Designing an antibody Fv against Vibrio soluble cytochrome b562

A histidine sits on the helical surface of soluble cytochrome b562 from Vibrio, near a phenylalanine, a valine and many charged residues. An antibody Fv is edited against this site. All structures and outcomes here come from a prediction model, so real binding may differ.

Target: MLKKITILLLVMCFSPAWAHDDVQSSMRQIKKAFVDAAHSSSVEEMKGAMGRLDEIVSHLKQEEYQGDRGKTMKEGFQKLAVAIDQVKSELNQGNLQSAKDKLKAIDELRSEYHRKVR

Starting Fv: VH: QVQLVQSGAEVKKPGSSVKVSCKASGGNFKHDIVSWVRQAPGQGLEWMGGISVSYGTINYAQKFQGRVTITADESSAYMELSSLRSEDTAVYYCATHYDFFGSGDFFYWGQGTLVTVSS VL: DIQMTQSPSTLSASVGDRVTITCRASQNIGDDLAWYQQKPGKAPNLLIYKDNFLYTGVPSRFSGSGSGTEFTLTISSLQPDDLATYYCQQDKYPPTFGQGTKVEVK

Predicted starting complex, target first:
Amino acid sequence: MLKKITILLLVMCFSPAWAHDDVQSSMRQIKKAFVDAAHSSSVEEMKGAMGRLDEIVSHLKQEEYQGDRGKTMKEGFQKLAVAIDQVKSELNQGNLQSAKDKLKAIDELRSEYHRKVR
Amino acid sequence: QVQLVQSGAEVKKPGSSVKVSCKASGGNFKHDIVSWVRQAPGQGLEWMGGISVSYGTINYAQKFQGRVTITADESSAYMELSSLRSEDTAVYYCATHYDFFGSGDFFYWGQGTLVTVSS
Amino acid sequence: DIQMTQSPSTLSASVGDRVTITCRASQNIGDDLAWYQQKPGKAPNLLIYKDNFLYTGVPSRFSGSGSGTEFTLTISSLQPDDLATYYCQQDKYPPTFGQGTKVEVK
Repeated sequence: MLKKITILLLVMCFSPAWAHDDVQSSMRQIKKAFVDAAHSSSVEEMKGAMGRLDEIVSHLKQEEYQGDRGKTMKEGFQKLAVAIDQVKSELNQGNLQSAKDKLKAIDELRSEYHRKVR
Repeated sequence: QVQLVQSGAEVKKPGSSVKVSCKASGGNFKHDIVSWVRQAPGQGLEWMGGISVSYGTINYAQKFQGRVTITADESSAYMELSSLRSEDTAVYYCATHYDFFGSGDFFYWGQGTLVTVSS
Repeated sequence: DIQMTQSPSTLSASVGDRVTITCRASQNIGDDLAWYQQKPGKAPNLLIYKDNFLYTGVPSRFSGSGSGTEFTLTISSLQPDDLATYYCQQDKYPPTFGQGTKVEVK
């Protein structure tokens, strides 16, 4: 009962009307989280920023997208989610600089899929 | 933390060329875009062009097309400006940014290189 | 190219004053606006990007607002260290900058 109610509320929160305003806000927050992570000074600081980035990308990965461009965008978010997990793995090992290098590689991957969608 | 270190000041005659270097210290340019921005005395900032180091893609501002050449590798970037005029007297900056997430947001700047063009 | 017009050209204010600098774009740029601080003889430093995101390490007295064609940089309580020239910059292609606003502290 409670799990079903929770799932329904999550779906309602991510409705198209909410998603329209949230999509613009999500893109802004992705940029902020990326910049915060890339320019962090500690593993703990970068973990916080990566957590925010992971949350946003996980939401976007689950959204409905229309048409061929939408399919390409969804594939891009799925690959970004995997790449984000790899960055978090480096951070869990205490490897700050390696995590930053992998994070910059995500920017290149995300930029490639953005150009394909445009 | 990455620092951008540029070559020293230069004095040039009209009609000559100048090549300014920019080196990454404490890091590299891999996965970065390196742009060149100049500032004439008492004036604002003017973007000249940039290079995506990983992709090798180069973009020039239309004003400088044909006179500017930008090159880079993972540790160094170069900007060469030819057919110099007195109006090219300026401080030349290198600056790094990201492709998608910050295509025009310049997060790291070099210290600047003064180029003086006089007879 | 998108032209960026700043006002005022020069601003003089006392320590503790609220300072406002405006920037107007010749066409709609959404929220693709950054602000830089440049002290004499130094390179610019990023203050704000995407209209109102404060860059790492920038004091919270700096804030940005606006959208579309009109943008504002606010210093809520001017400090002596804020003596500088401030530039706005649009993030569409190609990037272009305002002509600057020189802030003097009385």

Numbering runs sequentially along each chain. Binder residues carry VH or VL, and all others are the target's. Each variant is compared with the parent, the best design so far.

1. What happens with VH F107→Y and VL Y49→I? The variant ranks far lower, with no reliable pose. In the parent, VH F107 in CDR-H3 rests on V35 and H39, and framework VL Y49 on K31 and V35. Adding a hydroxyl to one ring or removing the other may spoil the fit around V35.

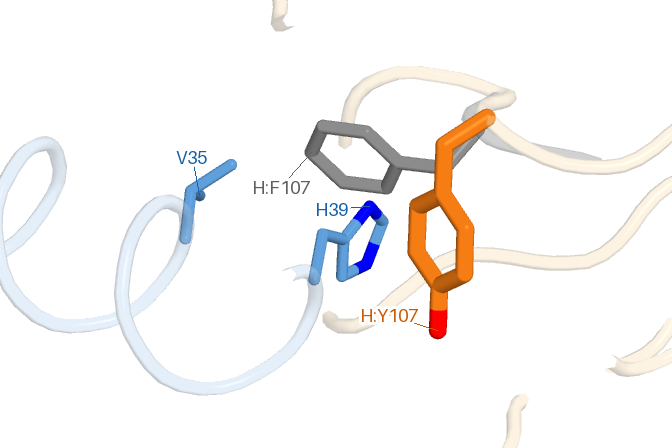
VH F107→Y beside V35 and H39, overlaid on the parent's pose, with the old side chain gray, the new one orange and target residues blue. Here and below, any dashes link polar atoms that lie close in one sampled model; only those that persist from model to model count as bonds in the text.

2. How do VH N28→T, VH F101→E, VL G30→N and VL N52→D fare? The modelled interface improves, and this becomes the parent. In CDR-H3, VH E101 trades the phenylalanine's broad packing for a salt bridge with R110. In CDR-L2, VL D52 turns a hydrogen bond to R28 into a salt bridge. VH T28 grazes Q97, and VL N30 has no steady contact. The pose shifts: hydrogen bonds to E108 go, while VH K30 and VH H31 engage D101. Charge pairing plausibly helps, though no edit is isolated.

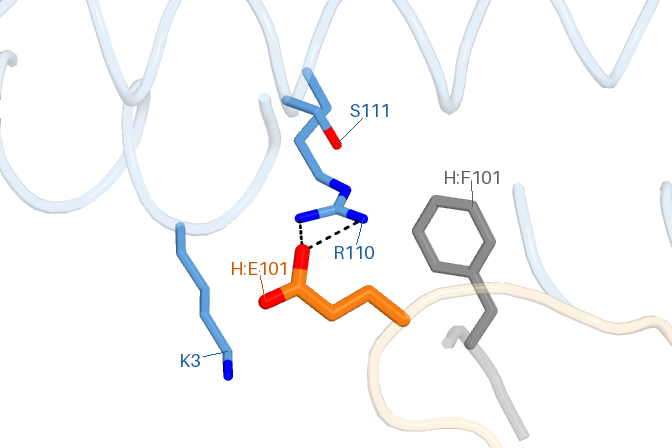
VH F101→E with K3, R110 and S111, the old binder overlaid on the new pose.

3. What do VH G27→M and VL Y55→D do? They are predicted to be strongly deleterious, leaving the placement uncertain. VH G27 in CDR-H1 has no steady contact, and VL Y55 in CDR-L2 only brushes H39, so contacts explain little. The glycine or the ring may support loop shape.

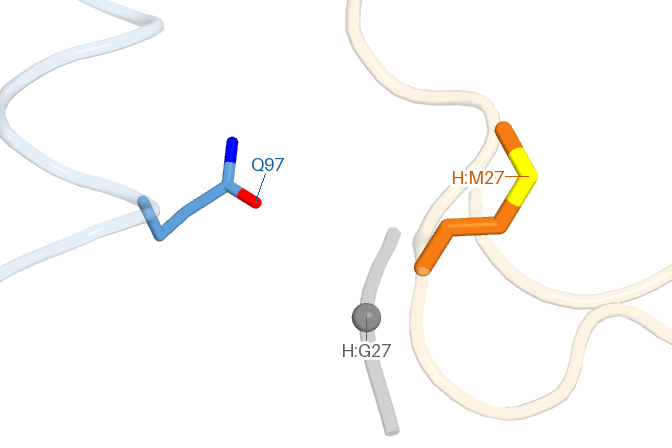
VH G27→M near Q97.

4. Where do VH F100→L, VH E101→D and VL Y49→F rank? Far below the parent, without a dependable pose. VH F100 in CDR-H3 lies against F34 and V35, VH E101 pairs with R110, and VL Y49 touches V35 and hydrogen-bonds to D36. These conservative edits remove a ring, shorten an acid and delete a hydroxyl, any of which could matter.

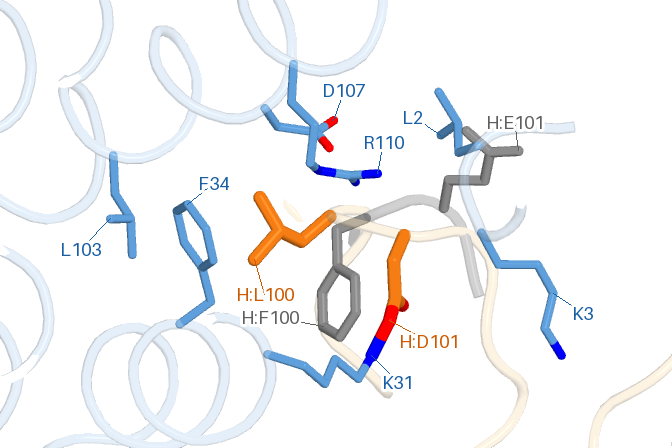
VH F100→L and VH E101→D among L2, K3, K31, F34, L103, D107 and R110.

5. What follows from VH E101→G, VH F107→I and VL Y93→D? The predicted effect is strongly negative, and no clear pose emerges. Glycine cannot keep the salt bridge to R110, and isoleucine lacks the flat face that meets V35 and H39. VL Y93 in CDR-L3 has no steady contact to lose.

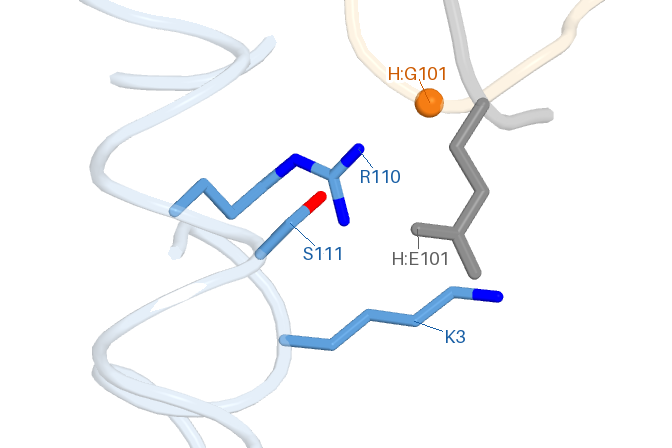
VH E101→G with K3, R110 and S111, overlaid on the parent's pose.

6. How does the Fv respond to VH Y55→L and VH F100→N? It scores far below the parent and cannot be placed reliably. VH Y55 in CDR-H2 only skims K104. The likelier cause is the small polar asparagine, a poor substitute for a ring against nonpolar F34 and V35.

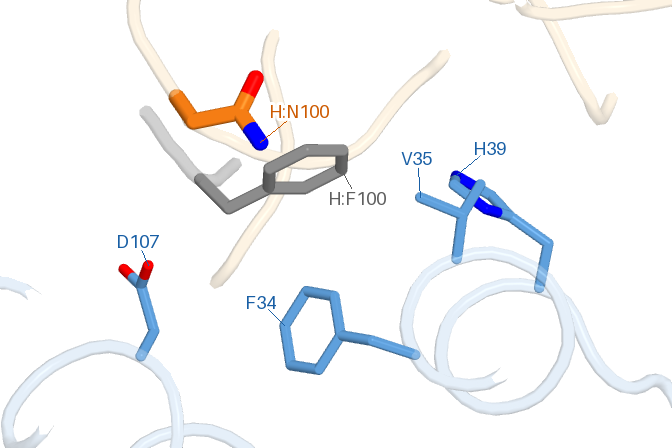
VH F100→N with F34, V35, H39 and D107, overlaid on the parent's pose.

7. What comes of VH G104→Q and VL P95→V? The pair is predicted to be beneficial, and both edits carry forward. Neither position, in CDR-H3 and CDR-L3 respectively, contacts the target steadily before or after. Elsewhere, VH F100 gains packing on K31 and R110 and VH Y55 hydrogen-bonds to K104, while VH Y98 loses contacts with H39, K100 and K104. The effect seems indirect, perhaps through loop shape.

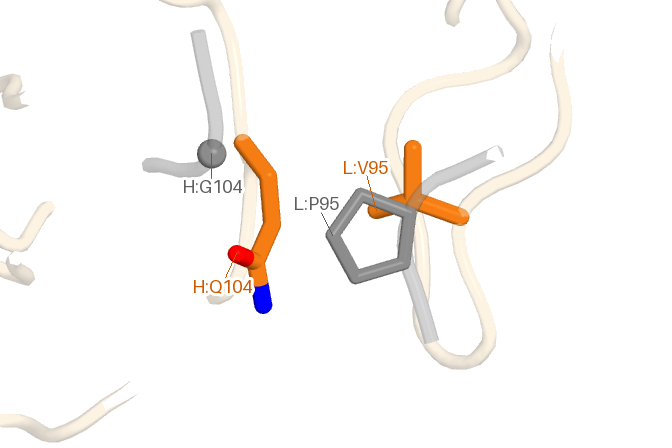
VH G104→Q and VL P95→V, with no target residue near enough to draw.

8. And VH H97→N with VH D105→P, both in CDR-H3? The modelled interface deteriorates sharply. VH residue 97 grazes H39 either way, and VH residue 105 has no steady contact. Yet VH Y98 loses F34 while regaining H39, VH F100 loses R110, and VH E101 loses a salt bridge to K31. Proline's rigid backbone may distort the loop.

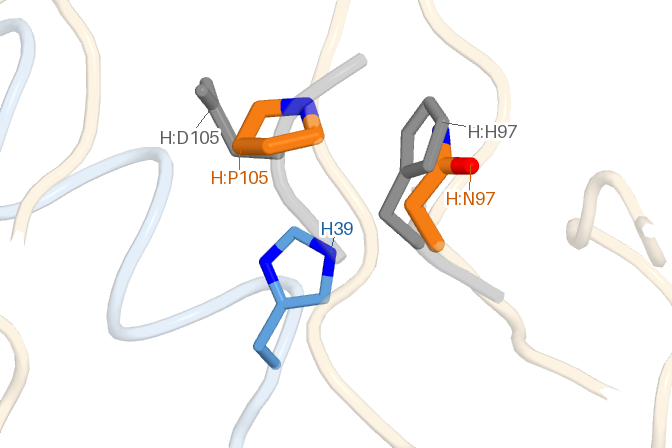
VH H97→N and VH D105→P, with H39.

9. How do VH H31→Y and VH E101→G compare with the parent? They rank far lower, with no trustworthy pose. VH H31 in CDR-H1 hydrogen-bonds to D101, which bulkier tyrosine may not manage. Glycine forfeits salt bridges to K31 and R110.

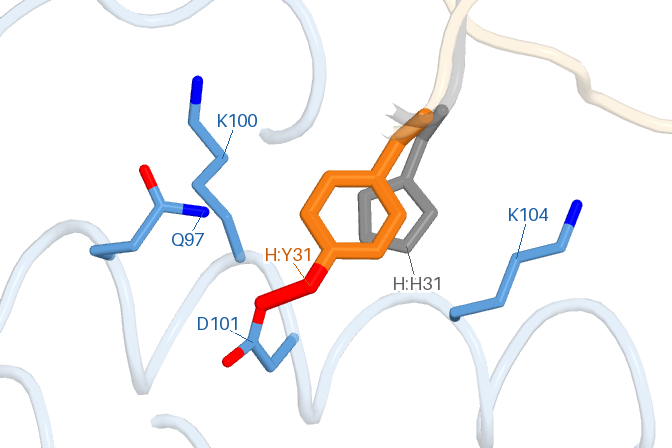
VH H31→Y near Q97, K100, D101 and K104.

10. What is the effect of VH I33→T, VH Y55→K and VH H97→N? The predicted effect is positive, making this the new parent. VH residue 33 in CDR-H1 stays out of steady contact, VH K55 gives up the hydrogen bond to K104, and VH N97 still grazes H39. VH Y98 regains packing on H39, and VL K50 no longer sits near the like charge of K31. Those indirect changes may explain the gain. Since VH N97 is tolerated here, the proline looks the likelier culprit in variant 8.

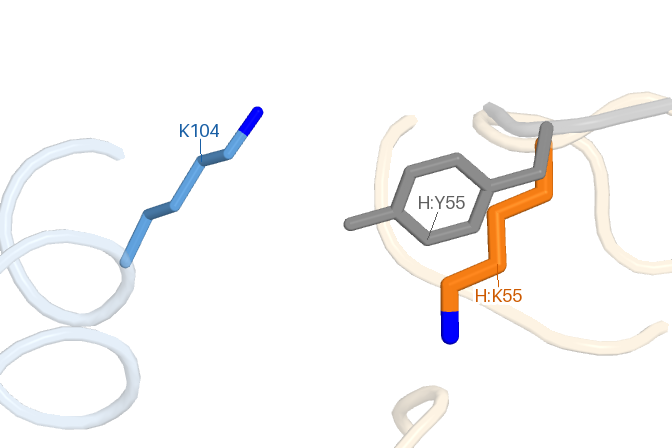
VH Y55→K beside K104.

11. How do VH S52→I, VH F107→P and VL D51→A score? Far below the parent, with the pose unresolved. VH S52 in CDR-H2 has no steady contact, and VL D51 in CDR-L2 only brushes R28. Suspicion falls on the proline, which removes the ring covering V35 and H39 and constrains the backbone.

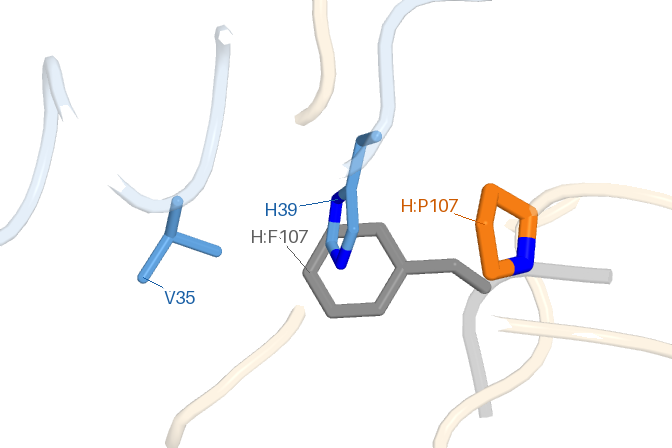
VH F107→P beside V35 and H39.

12. What about VH Y98→G with VL K50→R, VL Y55→R and VL T56→N? The set is predicted to be highly deleterious and yields no reliable pose. Glycine removes the CDR-H3 ring lying on F34, A38 and H39. In CDR-L2, VL K50 makes a backbone hydrogen bond to R28, VL Y55 skims H39 and VL T56 rests on E45. Arginines may also suit this lysine-rich surface poorly.

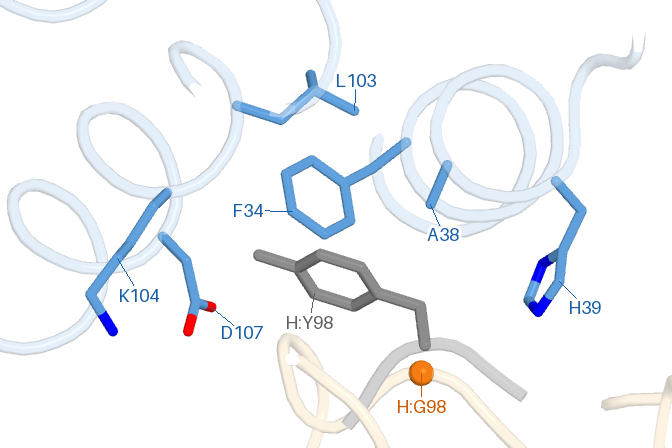
VH Y98→G among F34, A38, H39, L103, K104 and D107.

13. Where do VH Y98→V, VH F107→S and VH Y108→T leave the design? It ranks far lower and has no settled placement. All three CDR-H3 rings touch H39 in the parent, and VH Y108 also hydrogen-bonds to its backbone. Smaller side chains probably cannot enclose the histidine.

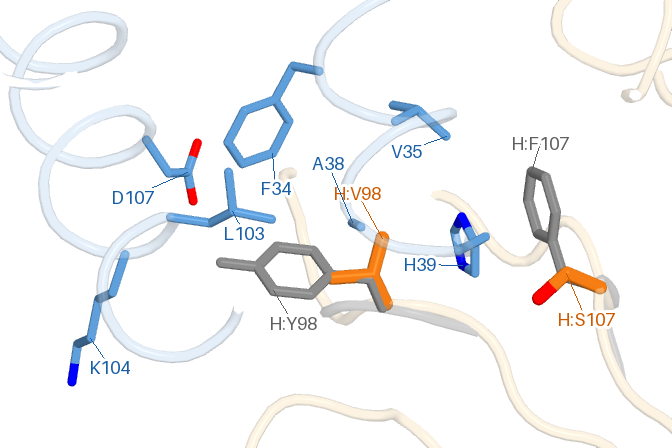
VH Y98→V and VH F107→S with F34, V35, A38, H39, L103, K104 and D107, overlaid on the parent's pose.

14. What results from VH E101→D and VL K50→E? The variant scores below the parent. VL E50 keeps the backbone bond to R28 and gains packing and a salt bridge with K31. VH D101 holds K31 but loses R110, suggesting that aspartate is too short to span both. Despite new hydrogen bonds elsewhere, VH Y98 loses packing on H39, VH F100 on V35, and VL F53 on K31.

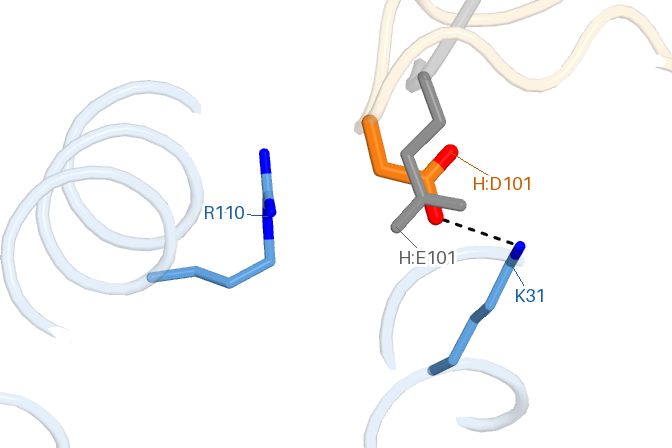
VH E101→D with K31 and R110.

15. How do VH T28→L, VH E101→Q and VL D31→W turn out? The predicted effect is strongly negative, with no credible pose. VH T28 merely grazes Q97, but the other edits remove acids: VH E101 pairs with K31 and R110, and VL D31 in CDR-L1 with R28. Glutamine keeps glutamate's length, so lost charge is a plausible cause.

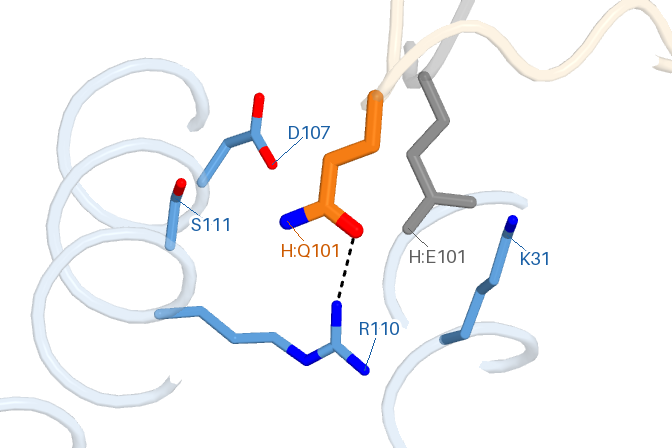
VH E101→Q with K31, D107, R110 and S111.

The best design is variant 10, which includes the edits of variants 2 and 7. It ranks far above the start, and its interface is predicted with confidence.

Final Fv: VH: QVQLVQSGAEVKKPGSSVKVSCKASGGTFKHDTVSWVRQAPGQGLEWMGGISVSKGTINYAQKFQGRVTITADESSAYMELSSLRSEDTAVYYCATNYDFEGSQDFFYWGQGTLVTVSS VL: DIQMTQSPSTLSASVGDRVTITCRASQNINDDLAWYQQKPGKAPNLLIYKDDFLYTGVPSRFSGSGSGTEFTLTISSLQPDDLATYYCQQDKYPVTFGQGTKVEVK

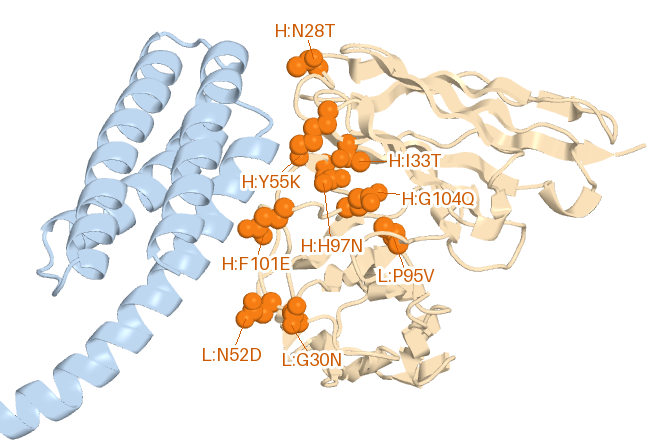
The final complex, target pale blue and binder pale orange, with side chains changed from the start as orange spheres.

The predictions favor aromatic rings at VH Y98, VH F100, VH F107 and VH Y108 over the patch formed by F34, V35, A38 and H39, with VL Y49 touching V35 and hydrogen-bonding to D36. Around that patch they favor complementary charges: a glutamate at VH 101 long enough to reach K31 and R110, aspartates at VL 31 and VL 52 for R28, and VH K30 opposite D101, assisted by VH H31. They disfavor shrinking those rings, shortening or neutralizing the glutamate, and adding proline to CDR-H3. Because the edits come in groups, these preferences are inferences rather than isolated effects.